# Nanobody substitutions against a DUF4158 domain-containing protein

The target is a DUF4158 domain-containing protein from Paraburkholderia heleia; the binder is a nanobody, and both chains are numbered sequentially.

Target sequence: MQAEADTHTPDRSHRLSIFTRQEIDDLYGLPRFSDEDRLTYFELDKPESRAIRARTVPIAVHVALQLGYFRAKRQFFDYELEAVQDDLQYIVLRGIVSP

Starting nanobody: EVQLVESGGGLVQAGGSLRLSCAASGFTLSGRFTTWYRQAPGKEREWVAAIILPTIIFYADSVKGRFTISRDNSKNTVYLQMNSLKPEDTAVYYCNVDSLGRVRVGYQYWGQGTQVTVSS

Folding the sequences together gives this model.
Amino acid sequence: MQAEADTHTPDRSHRLSIFTRQEIDDLYGLPRFSDEDRLTYFELDKPESRAIRARTVPIAVHVALQLGYFRAKRQFFDYELEAVQDDLQYIVLRGIVSP
Amino acid sequence: EVQLVESGGGLVQAGGSLRLSCAASGFTLSGRFTTWYRQAPGKEREWVAAIILPTIIFYADSVKGRFTISRDNSKNTVYLQMNSLKPEDTAVYYCNVDSLGRVRVGYQYWGQGTQVTVSS
């Protein structure tokens, strides 16, 4: 019996779905890091730190964010600055990006 | 049409103050990195100050404590307040806006610069 569309099913437990909207966001969306995630994913090794410190501040911030997101989800993300504000503050406060 | 225009430069005696403005038209400064650079004759361009968010601001060591960067979103303008000016602050000051946050190439805009001359 093929899985049916949920348009004719009254109970949500019978909905045909590969993923909910939340599951799609969890898998493919911009990471929502906890403080523990930031400690893990924004850690830089020595070559990475050297490369980032050779850049202007805007580029260094961008590279640090994208590296952390790539380490978490193996892809880079478009982002708005306000949406990543907590990650930005972590990177700055921990001295990961400094002039 | 996209424009980024610096103003507020001039001649000032050492110890004086100037306020530079960087006004954008054709795009918004909110949500973008704005950076002040300067270049003195015969020297490489150097980074001075950056504002990323109202709470995330950076200064070069040479200007920390003397310069203040700020942004007024209602006027779509970034400011550089320069106090306690020294002859070594003499340079052309450039505003740079970078729309980083995109996986592919970001957009950079540069103004034409404004001259600051500090006499002893």
């Amino acid at each position: 019996m093929q899985a049916e569309a949920d348009t004719h099913t009254p109970d949500r437990s019978h909905r045909l779905s590969i993923f909910t909207r939340q599951e799609i966001d969890d898998l493919y969306g911009l990471p929502r890091f906890s403080d523990e995630d930031r400690l893990t994913y924004f850690e830089l090794d020595k070559p990475e730190s050297r490369a980032i410190r050779a850049r202007t501040v805007p580029i260094a911030v961008h590279v640090a964010l994208q590296l952390g997101y790539f380490r978490a989800k193996r892809q880079f993300f478009d982002y708005e600055l306000e949406a990543v504000q907590d990650d930005l503050q972590y990177i700055v406060l921990r001295g990961i990006v400094s002039p | 049409e996209v424009q980024l225009v610096e103003s507020g430069g001039g001649l000032v005696q050492a110890g004086g103050s100037l306020r530079l403005s960087c006004a954008a038209s054709g795009f918004t400064l909110s949500g973008r990195f704005t950076t002040w650079y300067r270049q003195a004759p015969g020297k490489e361009r150097e980074w001075v100050a950056a504002i990323i968010l109202p709470t995330i601001i950076f200064y070069a060591d040479s200007v920390k404590g003397r310069f203040t960067i700020s942004r007024d979103n209602s006027k779509n303008t970034v400011y550089l307040q320069m106090n306690s000016l020294k002859p070594e602050d003499t340079a052309v000051y450039y505003c740079n806006v970078d729309s980083l946050g995109r996986v592919r190439v970001g957009y950079q805009y540069w103004g034409q610069g404004t001259q600051v001359t500090v006499s002893s």

Every structure and every effect described here was computed by a model, and none has been tested in the laboratory.

## L53D, L100H and R102N

The first variant combined L53D in CDR2 with L100H and R102N in CDR3. With these substitutions, this binder was predicted to grip the target much worse, so the starting design remained the baseline. There, Leu53 lay against the target's Glu82 and Gln85, and Leu100 against Pro58, Ile59 and His62. Arg102 formed a salt bridge with Glu80, and its side chain hydrogen-bonded to the backbone of Tyr79. The variant had no reliable modelled placement, so its new contacts are unknown. Putting a negative charge at position 53, beside Glu82, may have contributed, but the three effects cannot be separated.

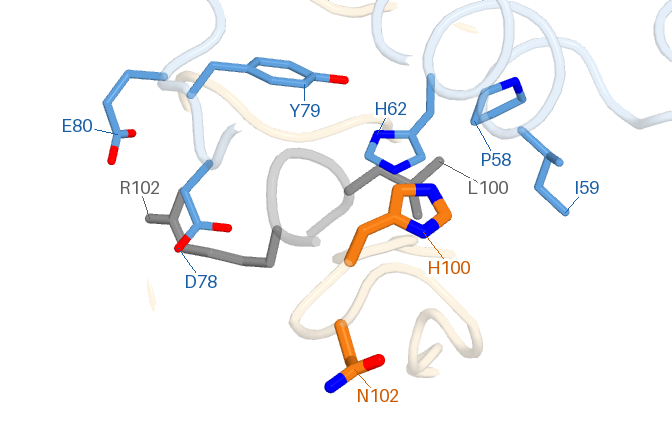
Close-up of R102N and L100H, laid onto the earlier design's pose, with old side chains gray, new ones orange and the target's Pro58, His62, Tyr79 and Glu80 among the residues in blue. Only one of the repeated predictions is pictured each time, with dashes for its possible hydrogen bonds; only those that persist from model to model count as bonds in the text.

## L100V

This variant changed one CDR3 residue, L100V. The substitution was predicted to leave binding to the target unchanged, and the baseline stayed as it was. Leu100 had touched the target's Pro58, Ile59 and His62; Val100 kept Pro58 and His62 but lost Ile59. Valine is smaller but still hydrophobic, which probably explains why so little changed.

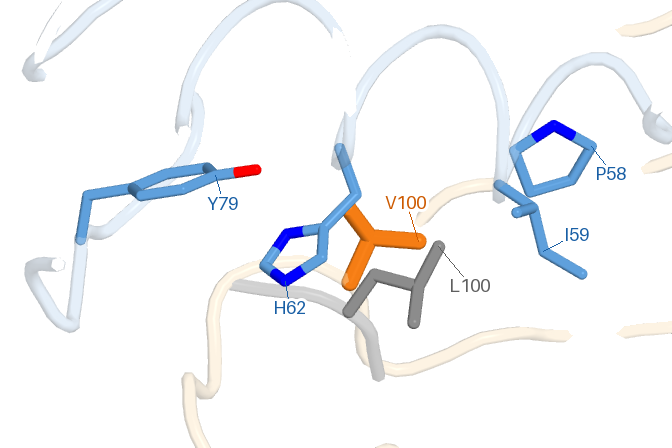
Close-up of L100V beside the target's Pro58, Ile59, His62 and Tyr79.

## F33V, R102N and V103I

Here F33V in CDR1 was joined by R102N and V103I in CDR3. Affinity of the binder for the target, with the baseline as reference, was predicted to be maintained, and the baseline was kept. Phe33 had covered the target's Pro58, Val61 and Leu81, whereas Val33 reached only Pro58. Asn102 lost the salt bridge to Glu80 and the hydrogen bond to Tyr79, keeping a slight contact with Asp78. Ile103 preserved its predecessor's contacts with Phe76 and Phe77 and the backbone hydrogen bond to Asp78. In this combination, losing the salt bridge carried no visible net penalty.

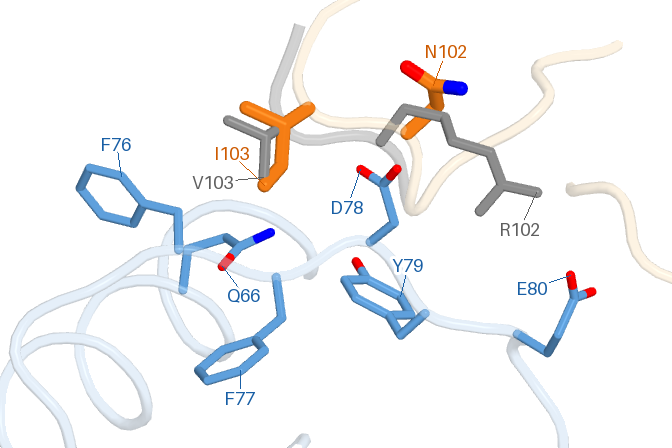
Close-up of V103I and R102N near the target's Phe76, Phe77, Asp78, Tyr79 and Glu80.

## R32Y, F33I and V103I

This variant carried R32Y and F33I in CDR1 and V103I in CDR3. With them, this binder was predicted to grip the target worse, and the baseline did not change. Arg32 had made only slight contact with the target's Leu81, while Phe33 covered Pro58, Val61 and Leu81. Val103 lay against Phe76 and Phe77. No dependable pose was available for the variant, so the contacts neither explain the loss nor assign it to one substitution.

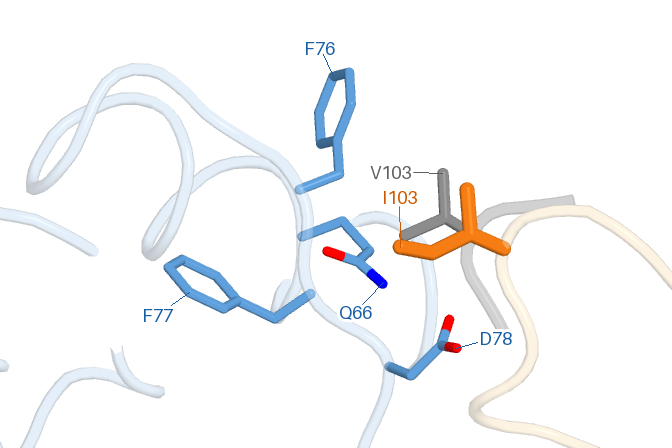
Close-up of V103I, laid onto the earlier design's pose, with the target's Gln66, Phe76, Phe77 and Asp78.

## S30G, F58Y and Y59L

S30G in CDR1 was combined with F58Y and Y59L in CDR2. Together they were predicted to weaken binding to the target, so the baseline was retained. Ser30 had no steady contact with the target, and Tyr59 only grazed Pro99. Phe58 was the main contributor, resting on Val57 and Val92. Tyrosine adds a polar hydroxyl, which may suit those two hydrophobic residues less well, but the new pose was too uncertain to confirm this.

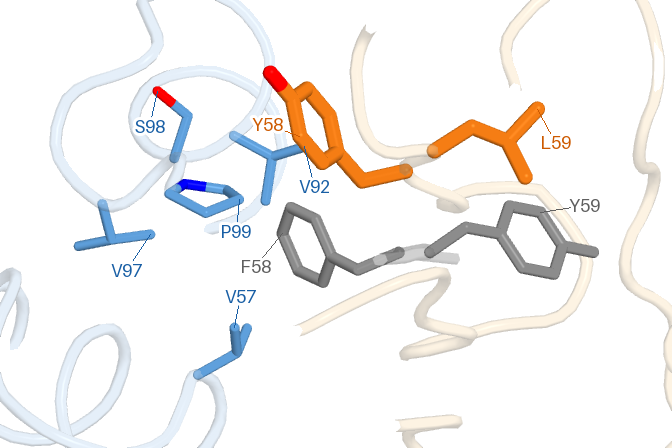
Close-up of F58Y and Y59L near the target's Val57, Val92, Val97, Ser98 and Pro99.

## F58V, L100V and V103I

The next variant paired F58V in CDR2 with L100V and V103I in CDR3. Affinity of the binder for the target, with the baseline as reference, was predicted to increase, and this variant became the new baseline. Val58 kept the target's Val92 but lost Val57, while neighbouring Ile56 gained contact with Val92. Val100 again held Pro58 and His62. Ile103 stayed against Phe76 and Phe77, kept its backbone hydrogen bond to Asp78 and added side-chain contact there. Since L100V alone had changed little, the gain probably needed one or both of the other substitutions, though neither was isolated.

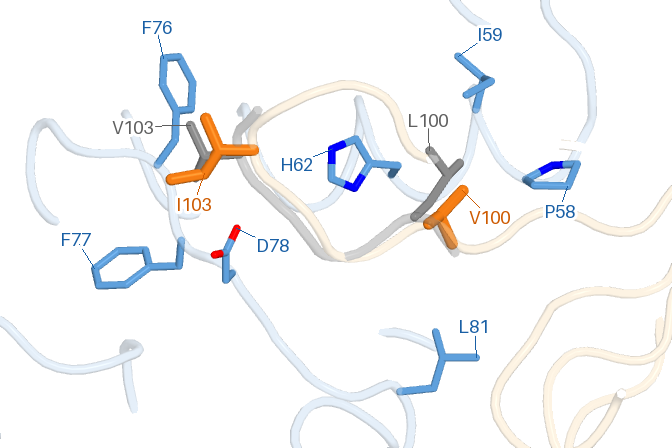
Close-up of V103I and L100V beside the target's Pro58, His62, Phe76, Phe77 and Asp78.

## G31L, F33Q and L53K

This variant placed G31L and F33Q in CDR1 and L53K in CDR2. With these changes, this binder was predicted to grip the target much worse, and the baseline stayed in place. Gly31 had made only slight contact with the target's Leu81. Phe33 covered Pro58, Val61 and Leu81, and Leu53 touched Leu81, Glu82 and Gln85. The new pose was not reliable. Replacing two hydrophobic side chains with a polar and a charged one near Leu81 is a likely contributor, but the shares remain unknown.

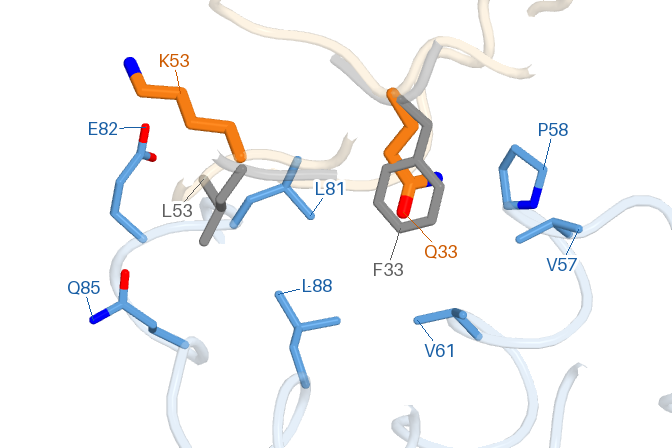
Close-up of F33Q and L53K, laid onto the earlier design's pose, with the target's Pro58, Val61, Leu81, Glu82 and Gln85.

## N96L, G101A and R102E

All three substitutions, N96L, G101A and R102E, fell in CDR3. They were predicted to leave binding to the target unchanged, and the baseline was kept. Leu96 lay against the target's Thr56 and Pro58, where Asn96 had only touched Pro58 lightly. Ala101 retained the backbone-to-backbone hydrogen bond with Tyr79 and added a side-chain contact. Glu102 kept the backbone hydrogen bond to His62 but lost Arg102's salt bridge with Glu80, as expected for two negative charges. The added contacts may have offset that loss.

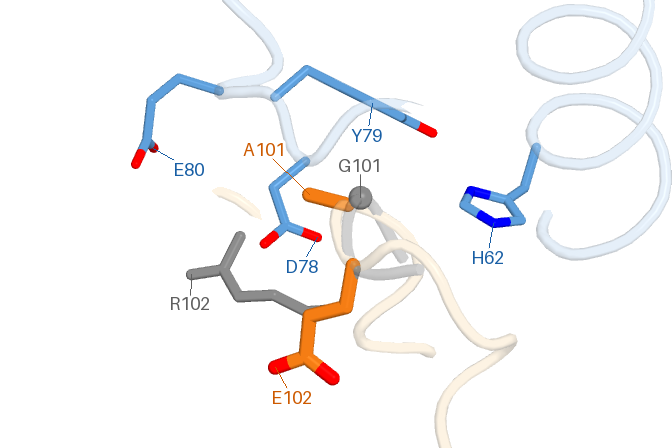
Close-up of G101A and R102E near the target's His62, Asp78, Tyr79 and Glu80.

## I52N

A single CDR2 substitution, I52N, was modelled next. It was predicted to weaken binding to the target greatly, so the baseline was unchanged. Ile52 had rested on the target's Leu81 and Leu88. No trustworthy pose showed where Asn52 would go, but a polar side chain is a poor match for two leucines, which probably accounts for much of the loss.

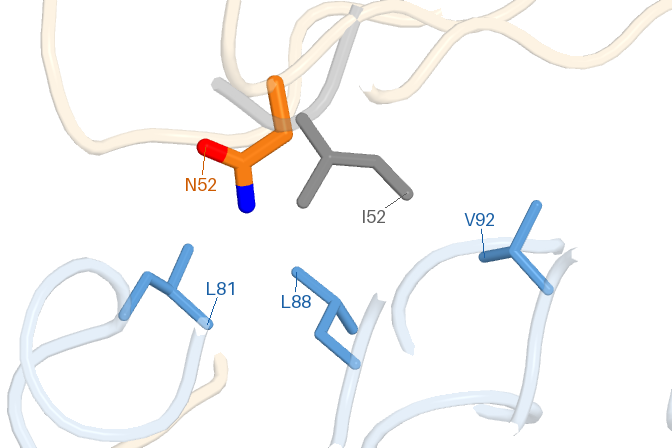
Close-up of I52N beside the target's Leu81, Leu88 and Val92.

## T35M, R102S and Q108N

T35M in CDR1 was combined with R102S and Q108N in CDR3. With them, this binder was predicted to grip the target better, and the variant became the new baseline. Thr35 had touched the target's Val57; Met35 lay against Pro58 instead. Ser102 gave up both the salt bridge to Glu80 and the backbone hydrogen bond to His62, leaving slight contact with Tyr79 and Glu80. Residue 108 had no steady contact before or after. Val100 gained Ile59, but Tyr37 lost Thr56, Ile52 lost Leu88 and Ile103 lost Phe76. The contacts therefore do not explain the improvement, and no substitution can claim it.

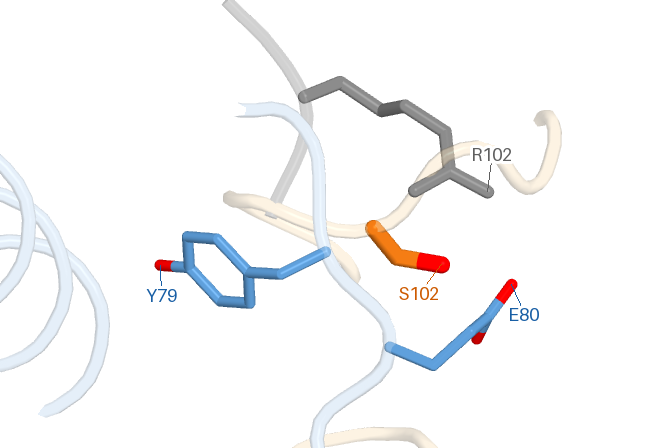
Close-up of R102S, with the old binder laid onto the new pose, beside the target's Tyr79 and Glu80.

## F33I

This variant made one substitution in CDR1, F33I. Affinity of the binder for the target, with the baseline as reference, was predicted to increase greatly, and F33I was carried into the new baseline. Phe33 had touched the target's Val57, Pro58, Val61 and Leu81, while Ile33 kept only Pro58. Nearby, Ala50 and Ile52 both gained contact with Val57, and Ile52 regained Leu88; Val100 lost Ile59. The smaller, still hydrophobic side chain may have let its neighbours sit closer. Because F33I had also appeared in a weaker combination on the starting design, its benefit may depend on the surrounding residues.

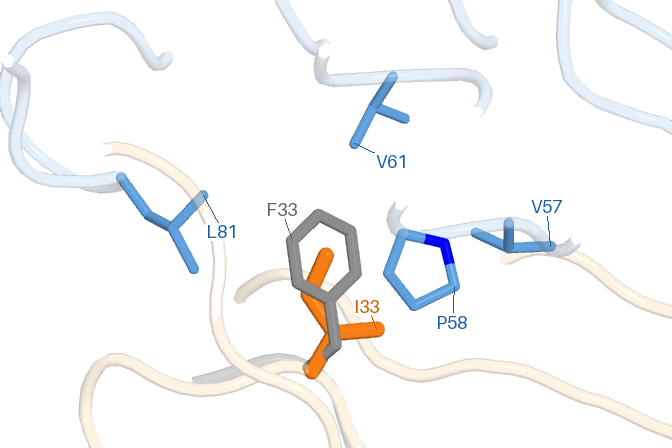
Close-up of F33I with the target's Val57, Pro58, Val61 and Leu81.

## M35T, V100L and S102R

M35T in CDR1 was modelled together with V100L and S102R in CDR3. The combination was predicted to weaken binding to the target greatly, leaving the baseline as it stood. Thr35 made only slight contact with the target's Pro58, where Met35 had rested. Leu100 held the same Pro58 and His62 as Val100, and Arg102 formed a salt bridge with Glu80. Val58 even gained Val57. The weaker contact at position 35 is the only visible deficit, and it seems too small to explain so large a drop.

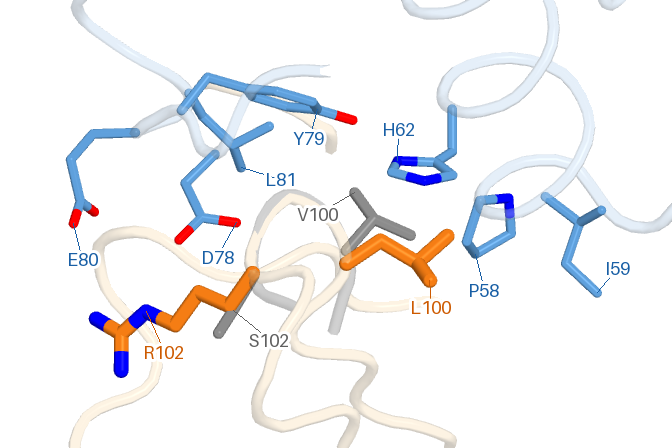
Close-up of V100L and S102R near the target's Pro58, Ile59, His62, Tyr79 and Glu80.

## L53P, V58P and G101I

Two CDR2 substitutions, L53P and V58P, accompanied G101I in CDR3. With them, this binder was predicted to grip the target much worse, and the baseline was retained. The whole binder settled differently. Leu53 had touched the target's Leu81, Glu82 and Gln85; Pro53 instead met Phe76 and made a backbone hydrogen bond to Gln66. Val58 lost Val92, leaving Pro58 of the binder only lightly against His62. Ile101 lay on Phe70 and Phe76, without Gly101's backbone pairing to Tyr79. Proline restricts the backbone, so two in CDR2 may have disturbed the loop, though G101I could also have contributed.

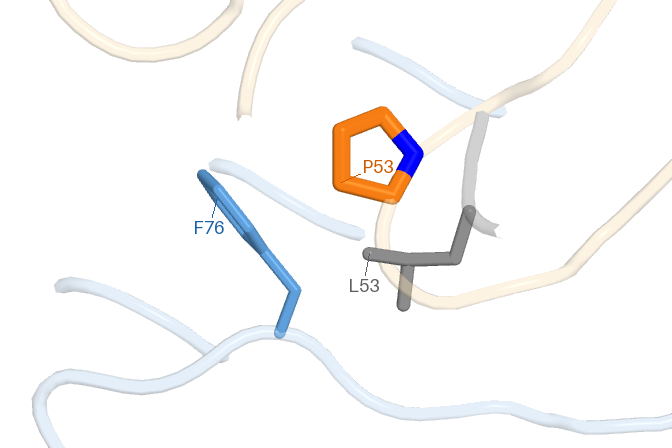
Close-up of L53P, with the old binder laid onto the new pose, beside the target's Phe76.

## L53I, I56L and V100A

This variant held three conservative-looking changes: L53I and I56L in CDR2 and V100A in CDR3. Affinity of the binder for the target, with the baseline as reference, was predicted to decrease greatly, so the baseline did not move. Leu53 had touched the target's Leu81, Glu82 and Gln85; Ile56 had touched Gln85, Leu88, Gln89 and Val92; Val100 had touched Pro58 and His62. All three replacements were hydrophobic, so polarity offers no explanation. The lack of a firm pose leaves the cause open.

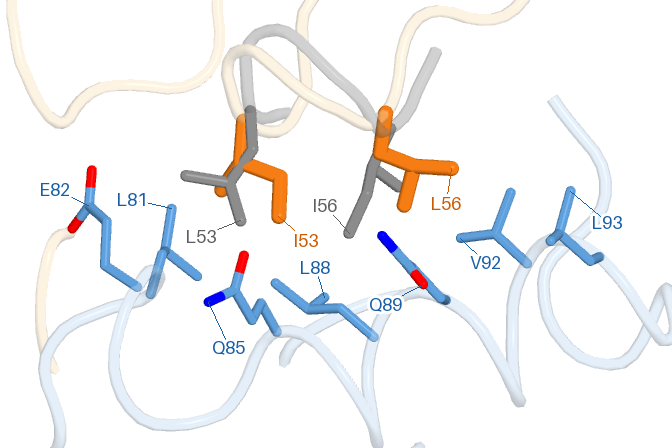
Close-up of I56L and L53I with the target's Leu81, Glu82, Gln85, Leu88, Gln89 and Val92.

## R32Y, M35K and I56N

R32Y and M35K in CDR1 were joined by I56N in CDR2. The set was predicted to weaken binding to the target greatly, and the baseline was kept. Arg32 had only brushed the target's Leu81, but Met35 rested on Pro58 and Ile56 on Gln85, Leu88, Gln89 and Val92. Lysine brings a charge and asparagine polarity to places that had held hydrophobic side chains, a likely source of trouble. The pose was too uncertain to divide the loss.

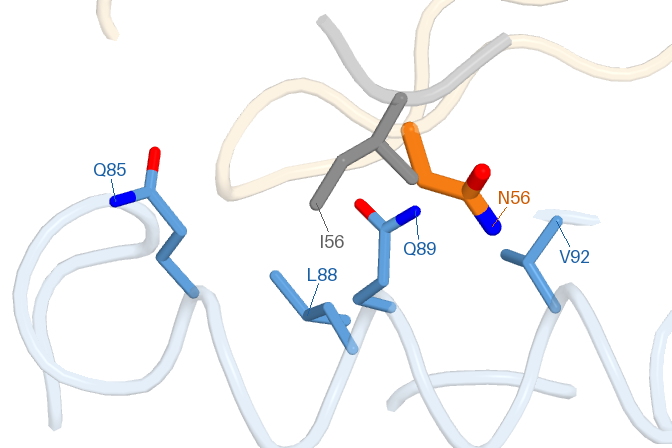
Close-up of I56N, laid onto the earlier design's pose, beside the target's Gln85, Leu88, Gln89 and Val92.

## L53G

Only CDR2 residue 53 changed in this variant, through L53G. With it, this binder was predicted to grip the target much worse, so the baseline still stood. Leu53 had covered the target's Leu81, Glu82 and Gln85; Gly53 retained only slight contact with Leu81 and Gln85. Pro54 picked up Glu82 and Gln85, but Ala50 lost Val57 and Ile52 lost Leu88. Glycine has no side chain to fill leucine's place, which probably explains much of the loss.

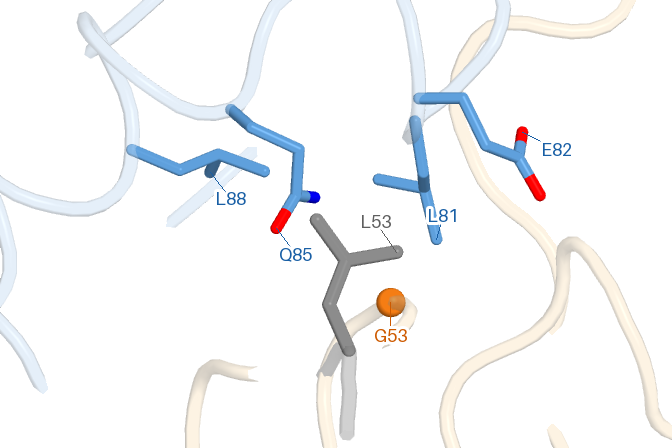
Close-up of L53G with the target's Leu81, Glu82, Gln85 and Leu88.

## R32D, I33L and D98S

R32D and I33L in CDR1 were combined with D98S in CDR3. Affinity of the binder for the target, with the baseline as reference, was predicted to decrease greatly, and the baseline was unchanged. Ile33 and Asp98 had both touched the target's Pro58, while Arg32 made slight contact with Leu81. Without a dependable new pose, the contacts cannot show which replacement mattered most.

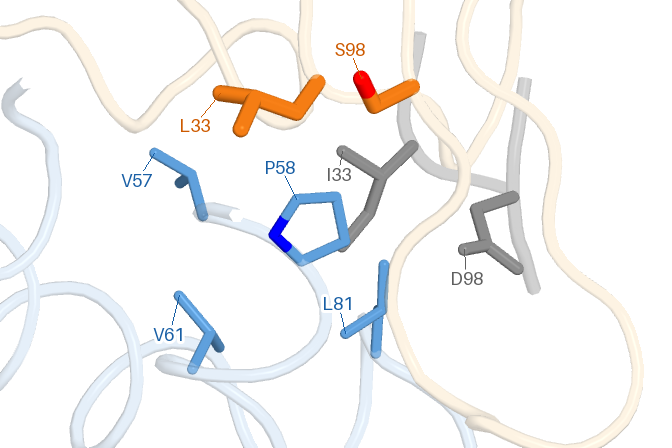
Close-up of I33L and D98S near the target's Val57, Pro58, Val61 and Leu81.

## T55N, I56L and I103Y

T55N and I56L in CDR2 were modelled with I103Y in CDR3. Together they were predicted to leave binding to the target unchanged, so the baseline was retained. Asn55 lost Thr55's slight contacts with the target's Gln85 and Gln89. Leu56 kept Leu88, Gln89 and Val92 but lost Gln85. Tyr103 lost both the side-chain contact and the backbone hydrogen bond to Asp78, making only slight contact with Glu80, and Ile52 lost Leu88. Leu56's largely preserved hydrophobic contact may have helped, but the contacts do not fully explain the even result.

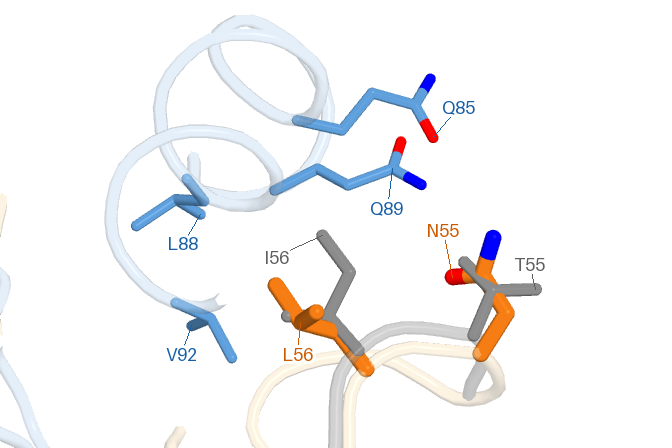
Close-up of I56L and T55N beside the target's Gln85, Leu88, Gln89 and Val92.

## V58M, V100T and G101Y

V58M in CDR2 was combined with V100T and G101Y in CDR3. With these substitutions, this binder was predicted to grip the target about the same, and the baseline remained in place. Met58 touched the target's Val57, Val92, Val97 and Pro99, where Val58 had reached only Val92. Thr100 lost Pro58 and His62, but Tyr101 took up both while giving up Gly101's backbone pairing with Tyr79. Ile33 gained Val61, and the binder's Arg104 formed a salt bridge with Asp78. These gains may have balanced the losses.

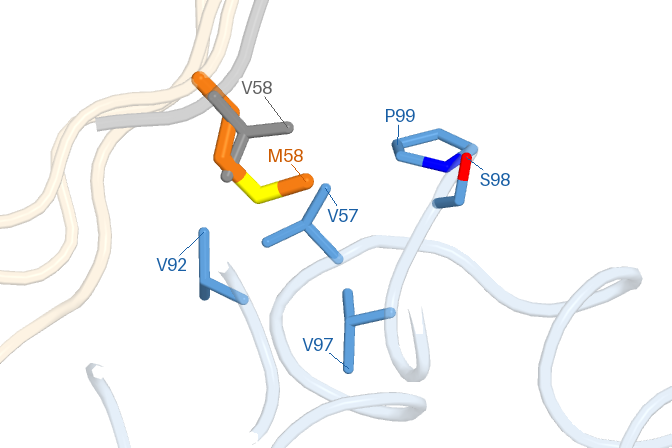
Close-up of V58M with the target's Val57, Val92, Val97, Ser98 and Pro99.

## The final design

The best design was the baseline established with F33I. It differs from the starting nanobody by F33I, T35M, F58V, L100V, R102S, V103I and Q108N, and its binding was predicted to be far stronger.

Final nanobody: EVQLVESGGGLVQAGGSLRLSCAASGFTLSGRITMWYRQAPGKEREWVAAIILPTIIVYADSVKGRFTISRDNSKNTVYLQMNSLKPEDTAVYYCNVDSVGSIRVGYNYWGQGTQVTVSS

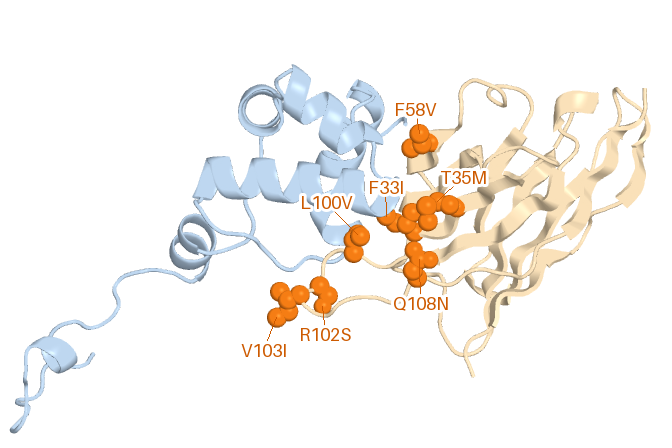
The whole final complex, with the target pale blue, the binder pale orange and the side chains that differ from the start shown as orange spheres.

## What this target wants from a binder

The predictions favor a hydrophobic CDR2 surface against the target's Leu81, Leu88 and Val92. Position 52 calls for isoleucine or something similarly hydrophobic, since asparagine alone was costly. Position 53 favors leucine: glycine alone caused a large predicted loss, and every combination replacing Leu53 also fared much worse. Position 56 favors a hydrophobic side chain. Leucine appeared in one neutral and one much weaker combination, so it may be tolerated, while asparagine appeared only in a much weaker one.

Around the target's Val57 and Pro58, the predictions favor compact hydrophobic residues. Isoleucine at position 33 gave a large gain by itself in the later background, though not in its earlier combination. Methionine at position 35 belonged to an improved set, and both sets that removed it did much worse, but its own effect was never isolated. At position 58, valine accompanied a gain and methionine a neutral result; tyrosine and proline appeared in weaker sets. At position 100, valine could replace leucine without predicted loss, while results for other residues there remain tied to their partners.

The salt bridge from position 102 to the target's Glu80 looks dispensable: variants without it held steady or improved, and restoring it did not rescue a much weaker set. The backbone pairing of Gly101 with Tyr79 is a reasonable feature to keep, though one neutral combination managed without it. Isoleucine at position 103 fits the best design, but tyrosine was tolerated in one combination.

Above all, the predictions advise against polar or charged residues at 52, 53 and 56, and against trimming Leu53. More contacts did not always mean stronger predicted binding, so single substitutions on the final design would be the clearest way to settle the effects that remain entangled.